Target, a DUF6705 domain-containing protein from Weeksellaceae (possibly one domain of it): MKNMLKIIPIFIVTLFMFNCKAQDSIPNPGDNILDNNINKFVGTWYWADNGNSFKIILKKENILFTSANIRADRLIGFHQFIQNNIIIEDATQYSNTNYTDKKSTILGAGVKNEANLISGSIRHLTKNKSVHFEIQYIDPTHIKLTELKNTPGIKVNLPGKPPYDRSISLPQDIILTKQ

Starting design, a 69-residue minibinder: MDLEELIDELFNEHGKDVDALISLVKRLGLSEKEKEKIIKLIEKASKNNDPDLFYFIYQILKSLARKQK

The site spanned several target strands and loops. The binder's helix 4 lay against target Phe65, Ile70, Arg74, Tyr99 and the strand around Gly120. Helix 3 met the target's Asp24 to Asn28 loop, and helix 1 its Pro152 to Lys155 loop. All structures and outcomes here were computed, and none was measured.

## Trial 1: Positions 52, 55, 66 and 68

The mutations were Asp52Tyr + Tyr55Trp + Arg66Ser + Gln68Asp, all in helix 4. Asp52 had packed against target Phe65 and Tyr99 and hydrogen-bonded to the latter. Tyr55 had hydrogen-bonded to target His132 and the Gly120 backbone, Arg66 had formed a salt bridge with target Glu134, and Gln68 had no stable contact.

In a word, the prediction was worse. Tyr52 added packing on target Leu107 and Trp55 still rested on Gly120, but the hydrogen bonds and salt bridge disappeared. Extra aromatic bulk probably failed to repay those polar losses. The starting design remained the baseline.

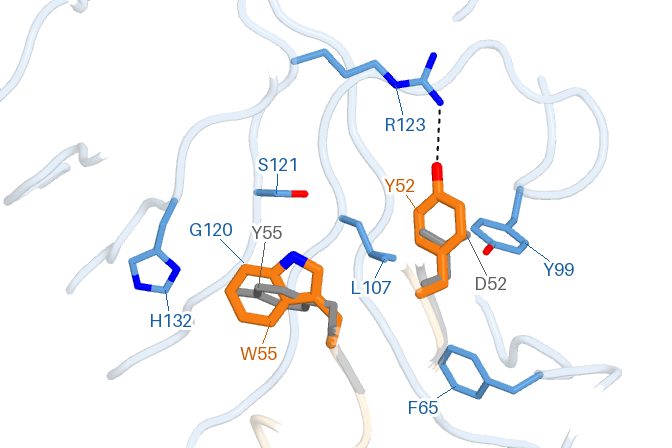
Asp52Tyr and Tyr55Trp near target Phe65, Tyr99, Gly120 and His132, with old side chains gray, new ones orange and target residues blue. In every panel, a dashed line is a polar contact in that particular model; only those that persist from model to model count as bonds in the text.

## Trial 2: Positions 12, 41, 55 and 59

This trial combined Asn12Trp + Leu41Val + Tyr55Thr + Gln59Tyr. Asn12 had hydrogen-bonded to the backbone of target Ile154, and Leu41 had grazed target Ile26, Ala68 and Ile70. Tyr55 had bonded to target Gly120 and His132, and Gln59 to target Arg74 and the Ser119 backbone.

Per the model, the combination probably impaired recognition severely. The variant could not be placed reliably, so its contacts were unknown. Replacing hydrogen-bonding residues on both helices 1 and 4 may have removed too much support at once. It was dropped.

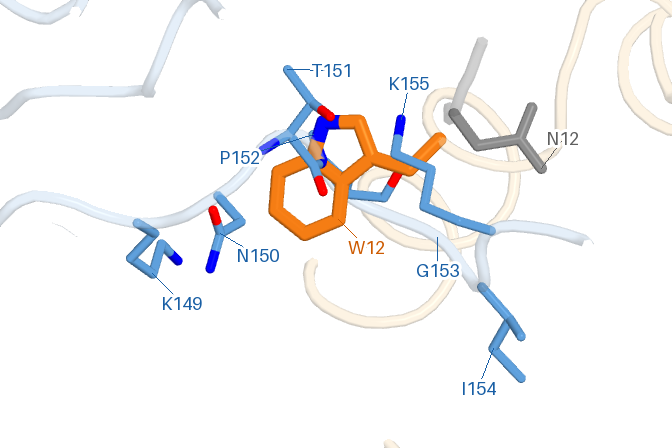
Asn12Trp, laid onto the earlier design's pose, beside target Lys149 to Lys155.

## Trial 3: Positions 11, 37 and 59

Next came Phe11Leu + Lys37Asp + Gln59Trp. Phe11 had brushed target Pro152 and Gly153. Lys37 had formed a salt bridge with target Asp24 and hydrogen bonds to Asn28 and the Ile26 backbone, while Gln59 had bonded to target Arg74 and Ser119.

This variant's predicted binding was weaker than the baseline's. Asp37 kept only its packing on target Ile26, and Leu11 made no lasting contact. Trp59 spread across target Arg74 and the neighboring strands without hydrogen bonding, and binder Tyr55 lost its hold on target Gly120. Reversing the charge near target Asp24 was a plausible cost, though it was not tested alone. The baseline stood.

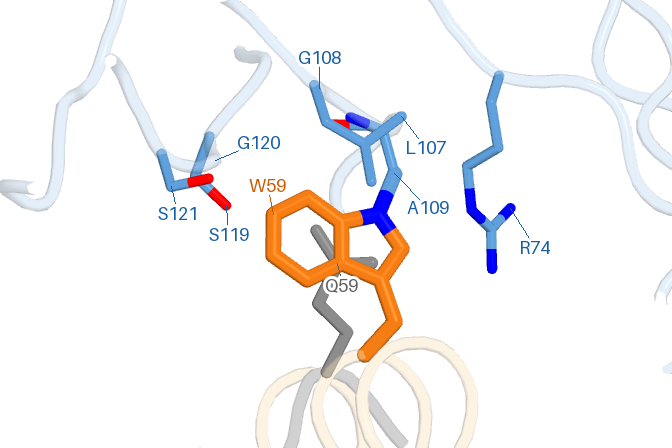
Gln59Trp among target Arg74, Gly108, Ala109, Ser119 and Gly120.

## Trial 4: Position 55

Tyr55Gln changed the helix 4 residue that had packed on target Gly120 and hydrogen-bonded to its backbone and to His132.

The model suggested that the mutation left affinity higher than before. Gln55 gave up those contacts and hydrogen-bonded to target Ser121. A slimmer, flexible amide may have suited this polar strand surface better than a rigid ring. The variant became the baseline.

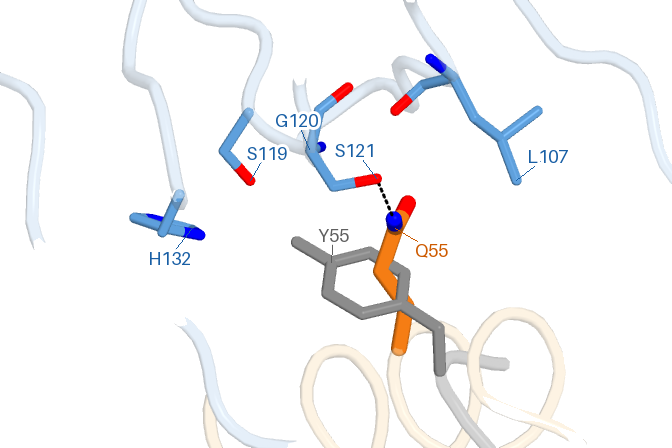
Tyr55Gln near target Leu107, Gly120, Ser121 and His132.

## Trial 5: Position 15

Gly15Glu altered the loop after helix 1, where the glycine had no stable target contact.

The calculation placed the variant below the baseline. Glu15 made no contact either, so the interface offered no explanation. Glycine permits backbone angles that strain other residues, and this turn may have needed them. Gly15 was retained.

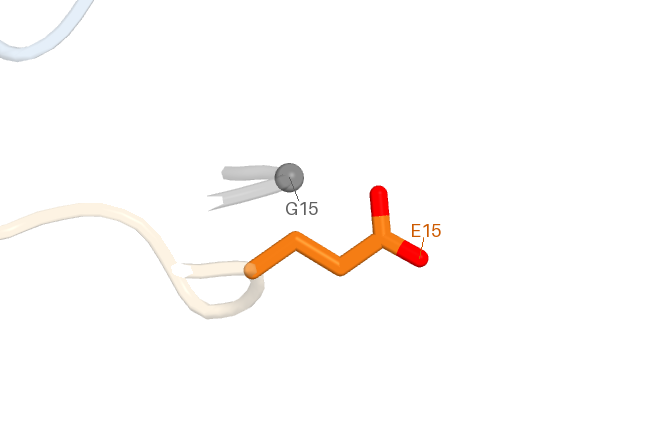
Gly15Glu, with the old binder laid onto the new pose and no target residue close enough to draw.

## Trial 6: Position 14

His14Ala shortened a residue in the same loop that had made no persistent contact with the target.

The computed effect, in a word, was neutral. Ala14 also stayed clear of the interface, suggesting that this side chain mattered little to recognition. The baseline was unchanged.

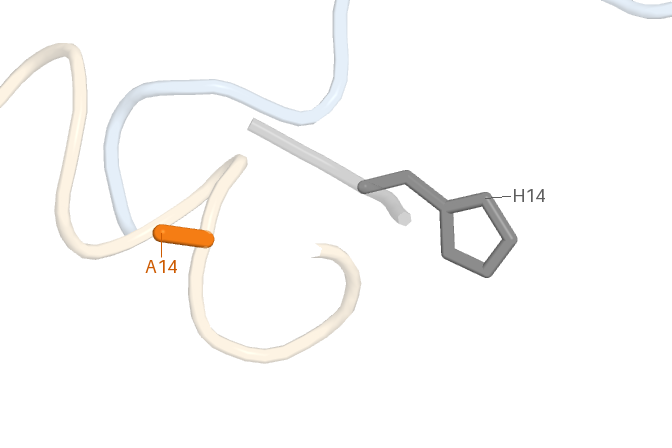
His14Ala, with the old binder laid onto the new pose and no target residue within drawing range.

## Trial 7: Positions 43, 59 and 63

The mutations were Glu43Lys + Gln59Glu + Ser63Tyr. Glu43, in helix 3, had no stable contact. In this baseline Gln59 only grazed target Ala109 and Ser119, and Ser63 only grazed target Lys112.

According to the model, the set probably enhanced recognition. Glu59 formed a salt bridge with target Arg74, Tyr63 packed against target Ser25 and Lys112, and binder Gln55 gained a hydrogen bond to the target's Leu107 backbone. Lys43 remained uninvolved. A complementary charge and a ring that reached across a gap were both plausible contributors. All three mutations were carried forward.

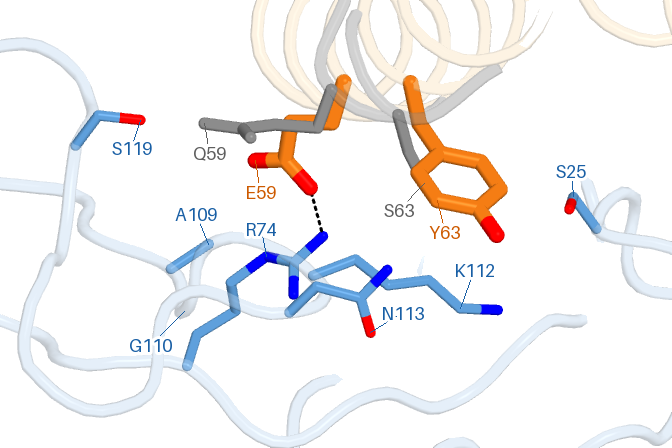
Gln59Glu and Ser63Tyr with target Ser25, Arg74, Lys112 and Ser119.

## Trial 8: Position 2

Asp2Thr removed a charge near the binder's N-terminus, at a position with no steady hold on the target.

Binding of this variant was predicted to be on par with the baseline. Thr2 likewise engaged nothing, probably because it lay too far from the site. It was not adopted.

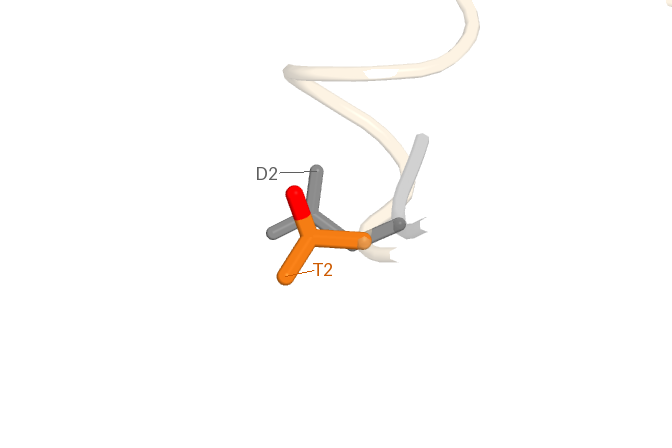
Asp2Thr, with no target residue near enough to show.

## Trial 9: Position 59

Glu59Leu replaced the helix 4 glutamate that had formed the salt bridge with target Arg74.

Modelled affinity came out lower than before. Leu59 only skimmed target Ala109 and Ser119. A hydrocarbon side chain could not pair with the arginine and found little packing in exchange. This single mutation supported a contribution from the salt bridge itself, and Glu59 stayed.

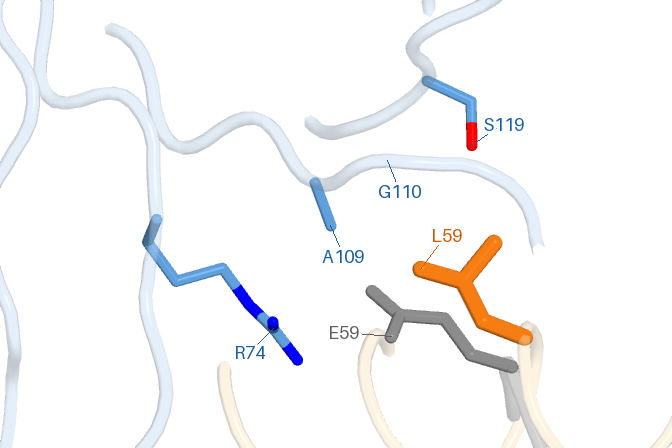
Glu59Leu beside target Arg74, Ala109, Gly110 and Ser119.

## Trial 10: Position 9

Glu9Gln neutralized a helix 1 residue that had lightly touched target Gly153 and Ile154.

The prediction put it about level with the baseline. Gln9 had no stable contact, and binder Glu34 stopped packing on target Asp24. Neither lost contact appeared to matter much. Glu9 was kept.

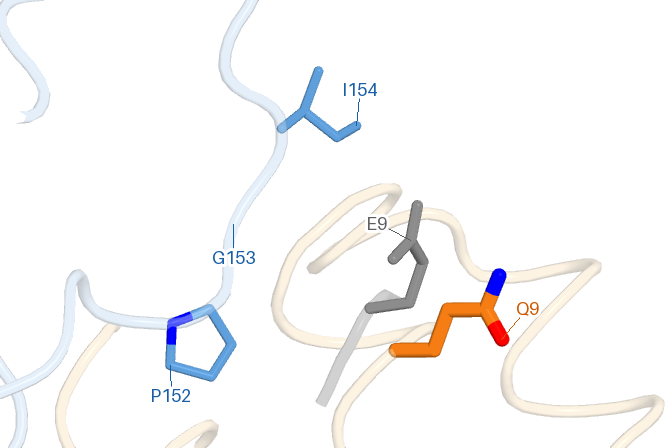
Glu9Gln near target Pro152, Gly153 and Ile154.

## Trial 11: Position 56

Phe56Met changed the helix 4 residue that had packed against the hydrophobic patch of target Pro27, Ile33, Phe65 and Ile70.

One word covered the predicted result: better. Met56 touched only Phe65 and Ile70 of that patch, but binder Ile60 gained packing on target Pro27, and binder Asp50 on target Ser67. The flexible methionine may have filled the patch while letting its neighbors settle closer. This variant became the baseline.

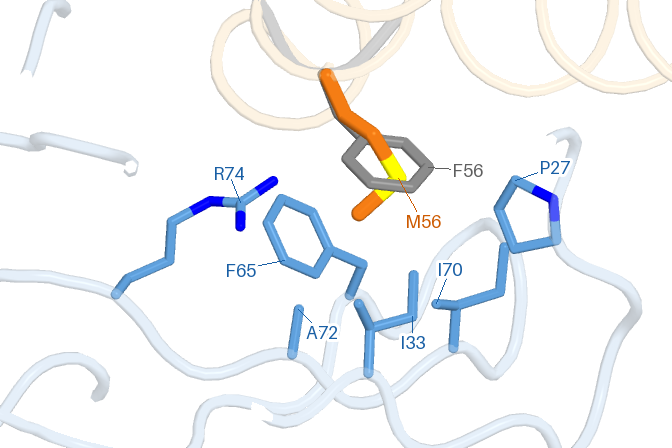
Phe56Met against target Pro27, Ile33, Phe65 and Ile70.

## Trial 12: Position 64

Leu64Gln made a helix 4 residue polar where it had only brushed target Ser25.

By the model's account, recognition probably stayed intact. Gln64 hydrogen-bonded to that serine without a clear benefit, perhaps because a bond at the edge of an interface merely replaces one to water. Leu64 remained.

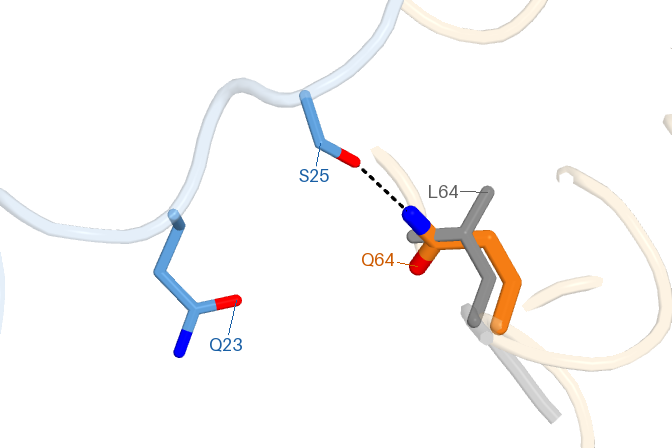
Leu64Gln next to target Gln23 and Ser25.

## Trial 13: Positions 12, 17 and 58

This trial combined Asn12Glu + Asp17Leu + Tyr58Phe. Asn12 had packed on target Gly153 and hydrogen-bonded to the Ile154 backbone. Asp17, in a loop, had no stable contact, and Tyr58 had grazed target His132.

The variant's computed binding was weaker than the baseline's. The pose shifted, leaving Glu12 and Leu17 without lasting contacts. Phe58 packed on target Pro152, but binder Asp50 lost its packing on target Ser67. The shift may have cost more than the new contact returned, and no single mutation could be blamed. None was kept.

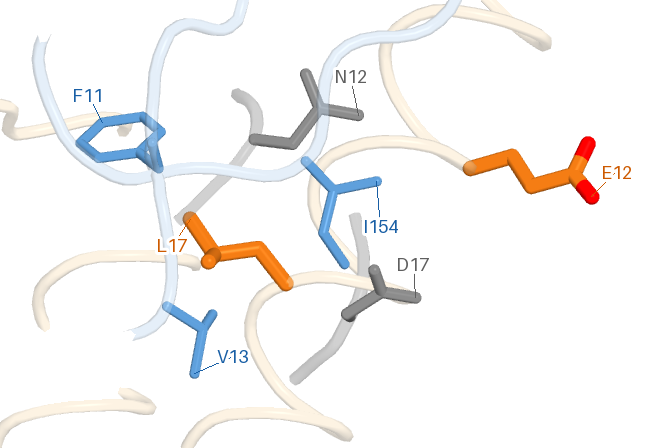
Asn12Glu and Asp17Leu, with the old binder laid onto the new pose, near target Phe11, Val13 and Ile154.

## Trial 14: Position 14

His14Ala was tried on the updated baseline, where the histidine still had no stable target contact.

The model suggested that affinity stayed about where it was. Ala14 made no contact, consistent with this side chain being dispensable in both backgrounds. The baseline kept His14.

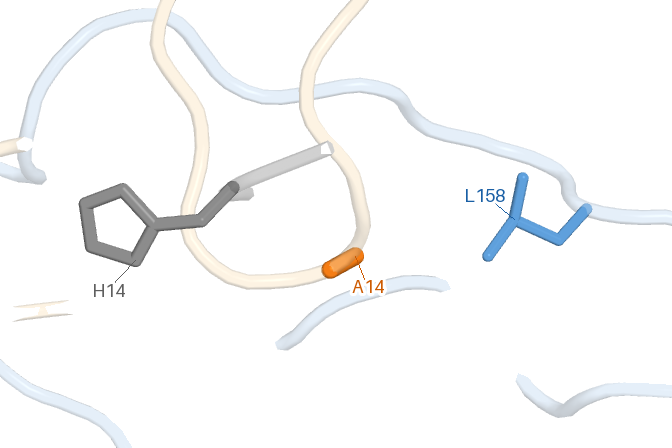
His14Ala, with the old binder laid onto the new pose, near target Leu158.

## Trial 15: Positions 34, 37, 38 and 55

The mutations were Glu34Asn + Lys37Tyr + Ile38Leu + Gln55Ile. The three helix 3 residues had all packed on target Ile26. Glu34 had also sat near the like-charged target Asp24, while Lys37 had paired with that aspartate and hydrogen-bonded to target Ile26 and Asn28. Gln55 had bonded to target Ser121 and the Leu107 backbone.

The calculation placed this variant far below the baseline, and no trustworthy pose emerged. Tyrosine could not reproduce the lysine's salt bridge, nor isoleucine the glutamine's hydrogen bonds, so two separate anchors may have failed together. The set was discarded.

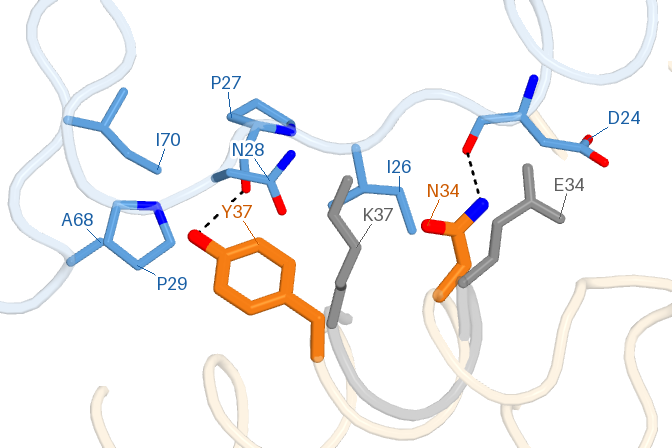
Lys37Tyr and Glu34Asn by target Asp24, Ile26, Pro27 and Asn28.

## Trial 16: Positions 11, 12, 49 and 66

Here the mutations were Phe11Arg + Asn12Glu + Asn49Lys + Arg66Lys. Phe11 had brushed target Thr151 and Pro152, and Asn12 had held target Gly153 and Ile154. Asn49, in a loop, had no stable contact, and Arg66 by now only grazed target Val111.

Put in a word, the prediction was better. Arg11 hydrogen-bonded to target His132 and packed on it and Thr151. Glu12 packed on target Lys149 and made a backbone hydrogen bond with Arg166. Binder Glu13 gained a salt bridge to that arginine, and binder Lys16 packed on target Gly153. Lys66 paired with target Glu114, while Lys49 made no contact.

Helix 1 seemed to have found a more polar grip. Asn12Glu had also appeared in the unfavorable trial 13, so its value probably depended on the accompanying mutations. All four were kept.

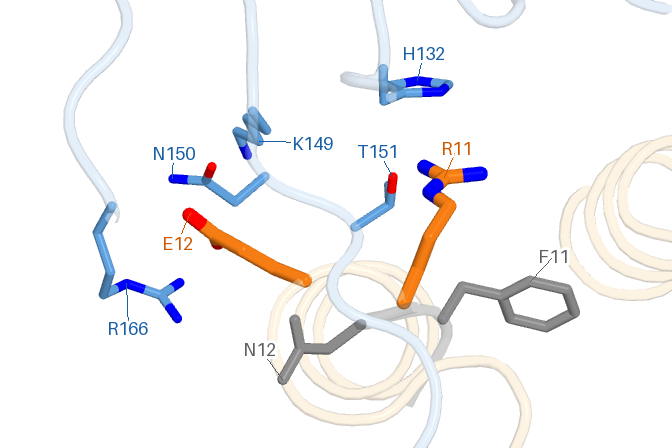
Asn12Glu and Phe11Arg, with the old binder laid onto the new pose, near target His132, Lys149, Thr151 and Arg166.

## The final design

The trial 16 variant was the best overall, with a confidently modelled interface and a far better predicted outcome than the start. It carried Phe11Arg + Asn12Glu + Glu43Lys + Asn49Lys + Tyr55Gln + Phe56Met + Gln59Glu + Ser63Tyr + Arg66Lys.

Final sequence: MDLEELIDELREEHGKDVDALISLVKRLGLSEKEKEKIIKLIKKASKNKDPDLFQMIYEILKYLAKKQK

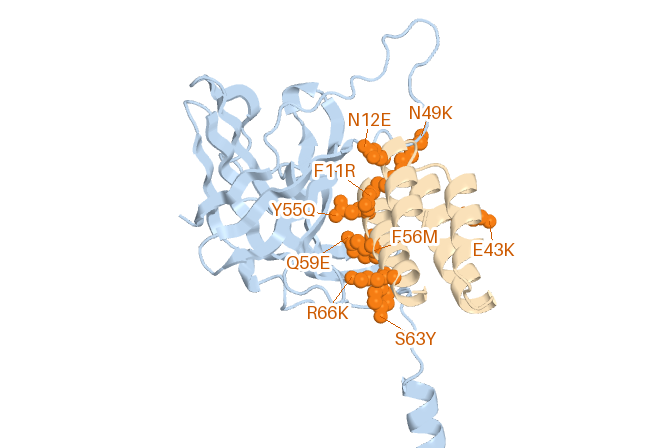
The final complex, with the target pale blue, the binder pale orange and side chains that differ from the start as orange spheres.

## What the predictions favored

Single mutations gave the clearest guidance, all on binder helix 4. The predictions favored glutamine at 55 for hydrogen bonding to target Ser121, flexible methionine at 56 against target Phe65 and Ile70, and glutamate at 59 opposite target Arg74.

Other preferences rested on combined mutations or retained contacts. Binder Lys37 anchored the target's Asp24 to Asn28 loop, with Ile38 packing on target Ile26. Binder Asp50 and Asp52 hydrogen-bonded to target Ser67 and Tyr99, respectively. The favored design also set Tyr63 against target Ser25 and Lys112, Lys66 against target Glu114, Arg11 against target His132, and Glu12 and Glu13 by target Lys149 and Arg166.

The predictions argued against trading polar anchors for aromatic or aliphatic side chains, especially several at once. Every variant that replaced binder Lys37 fared worse, as did the one that replaced Gly15. The mutations tried at binder positions 2, 9, 14 and 64 made little predicted difference.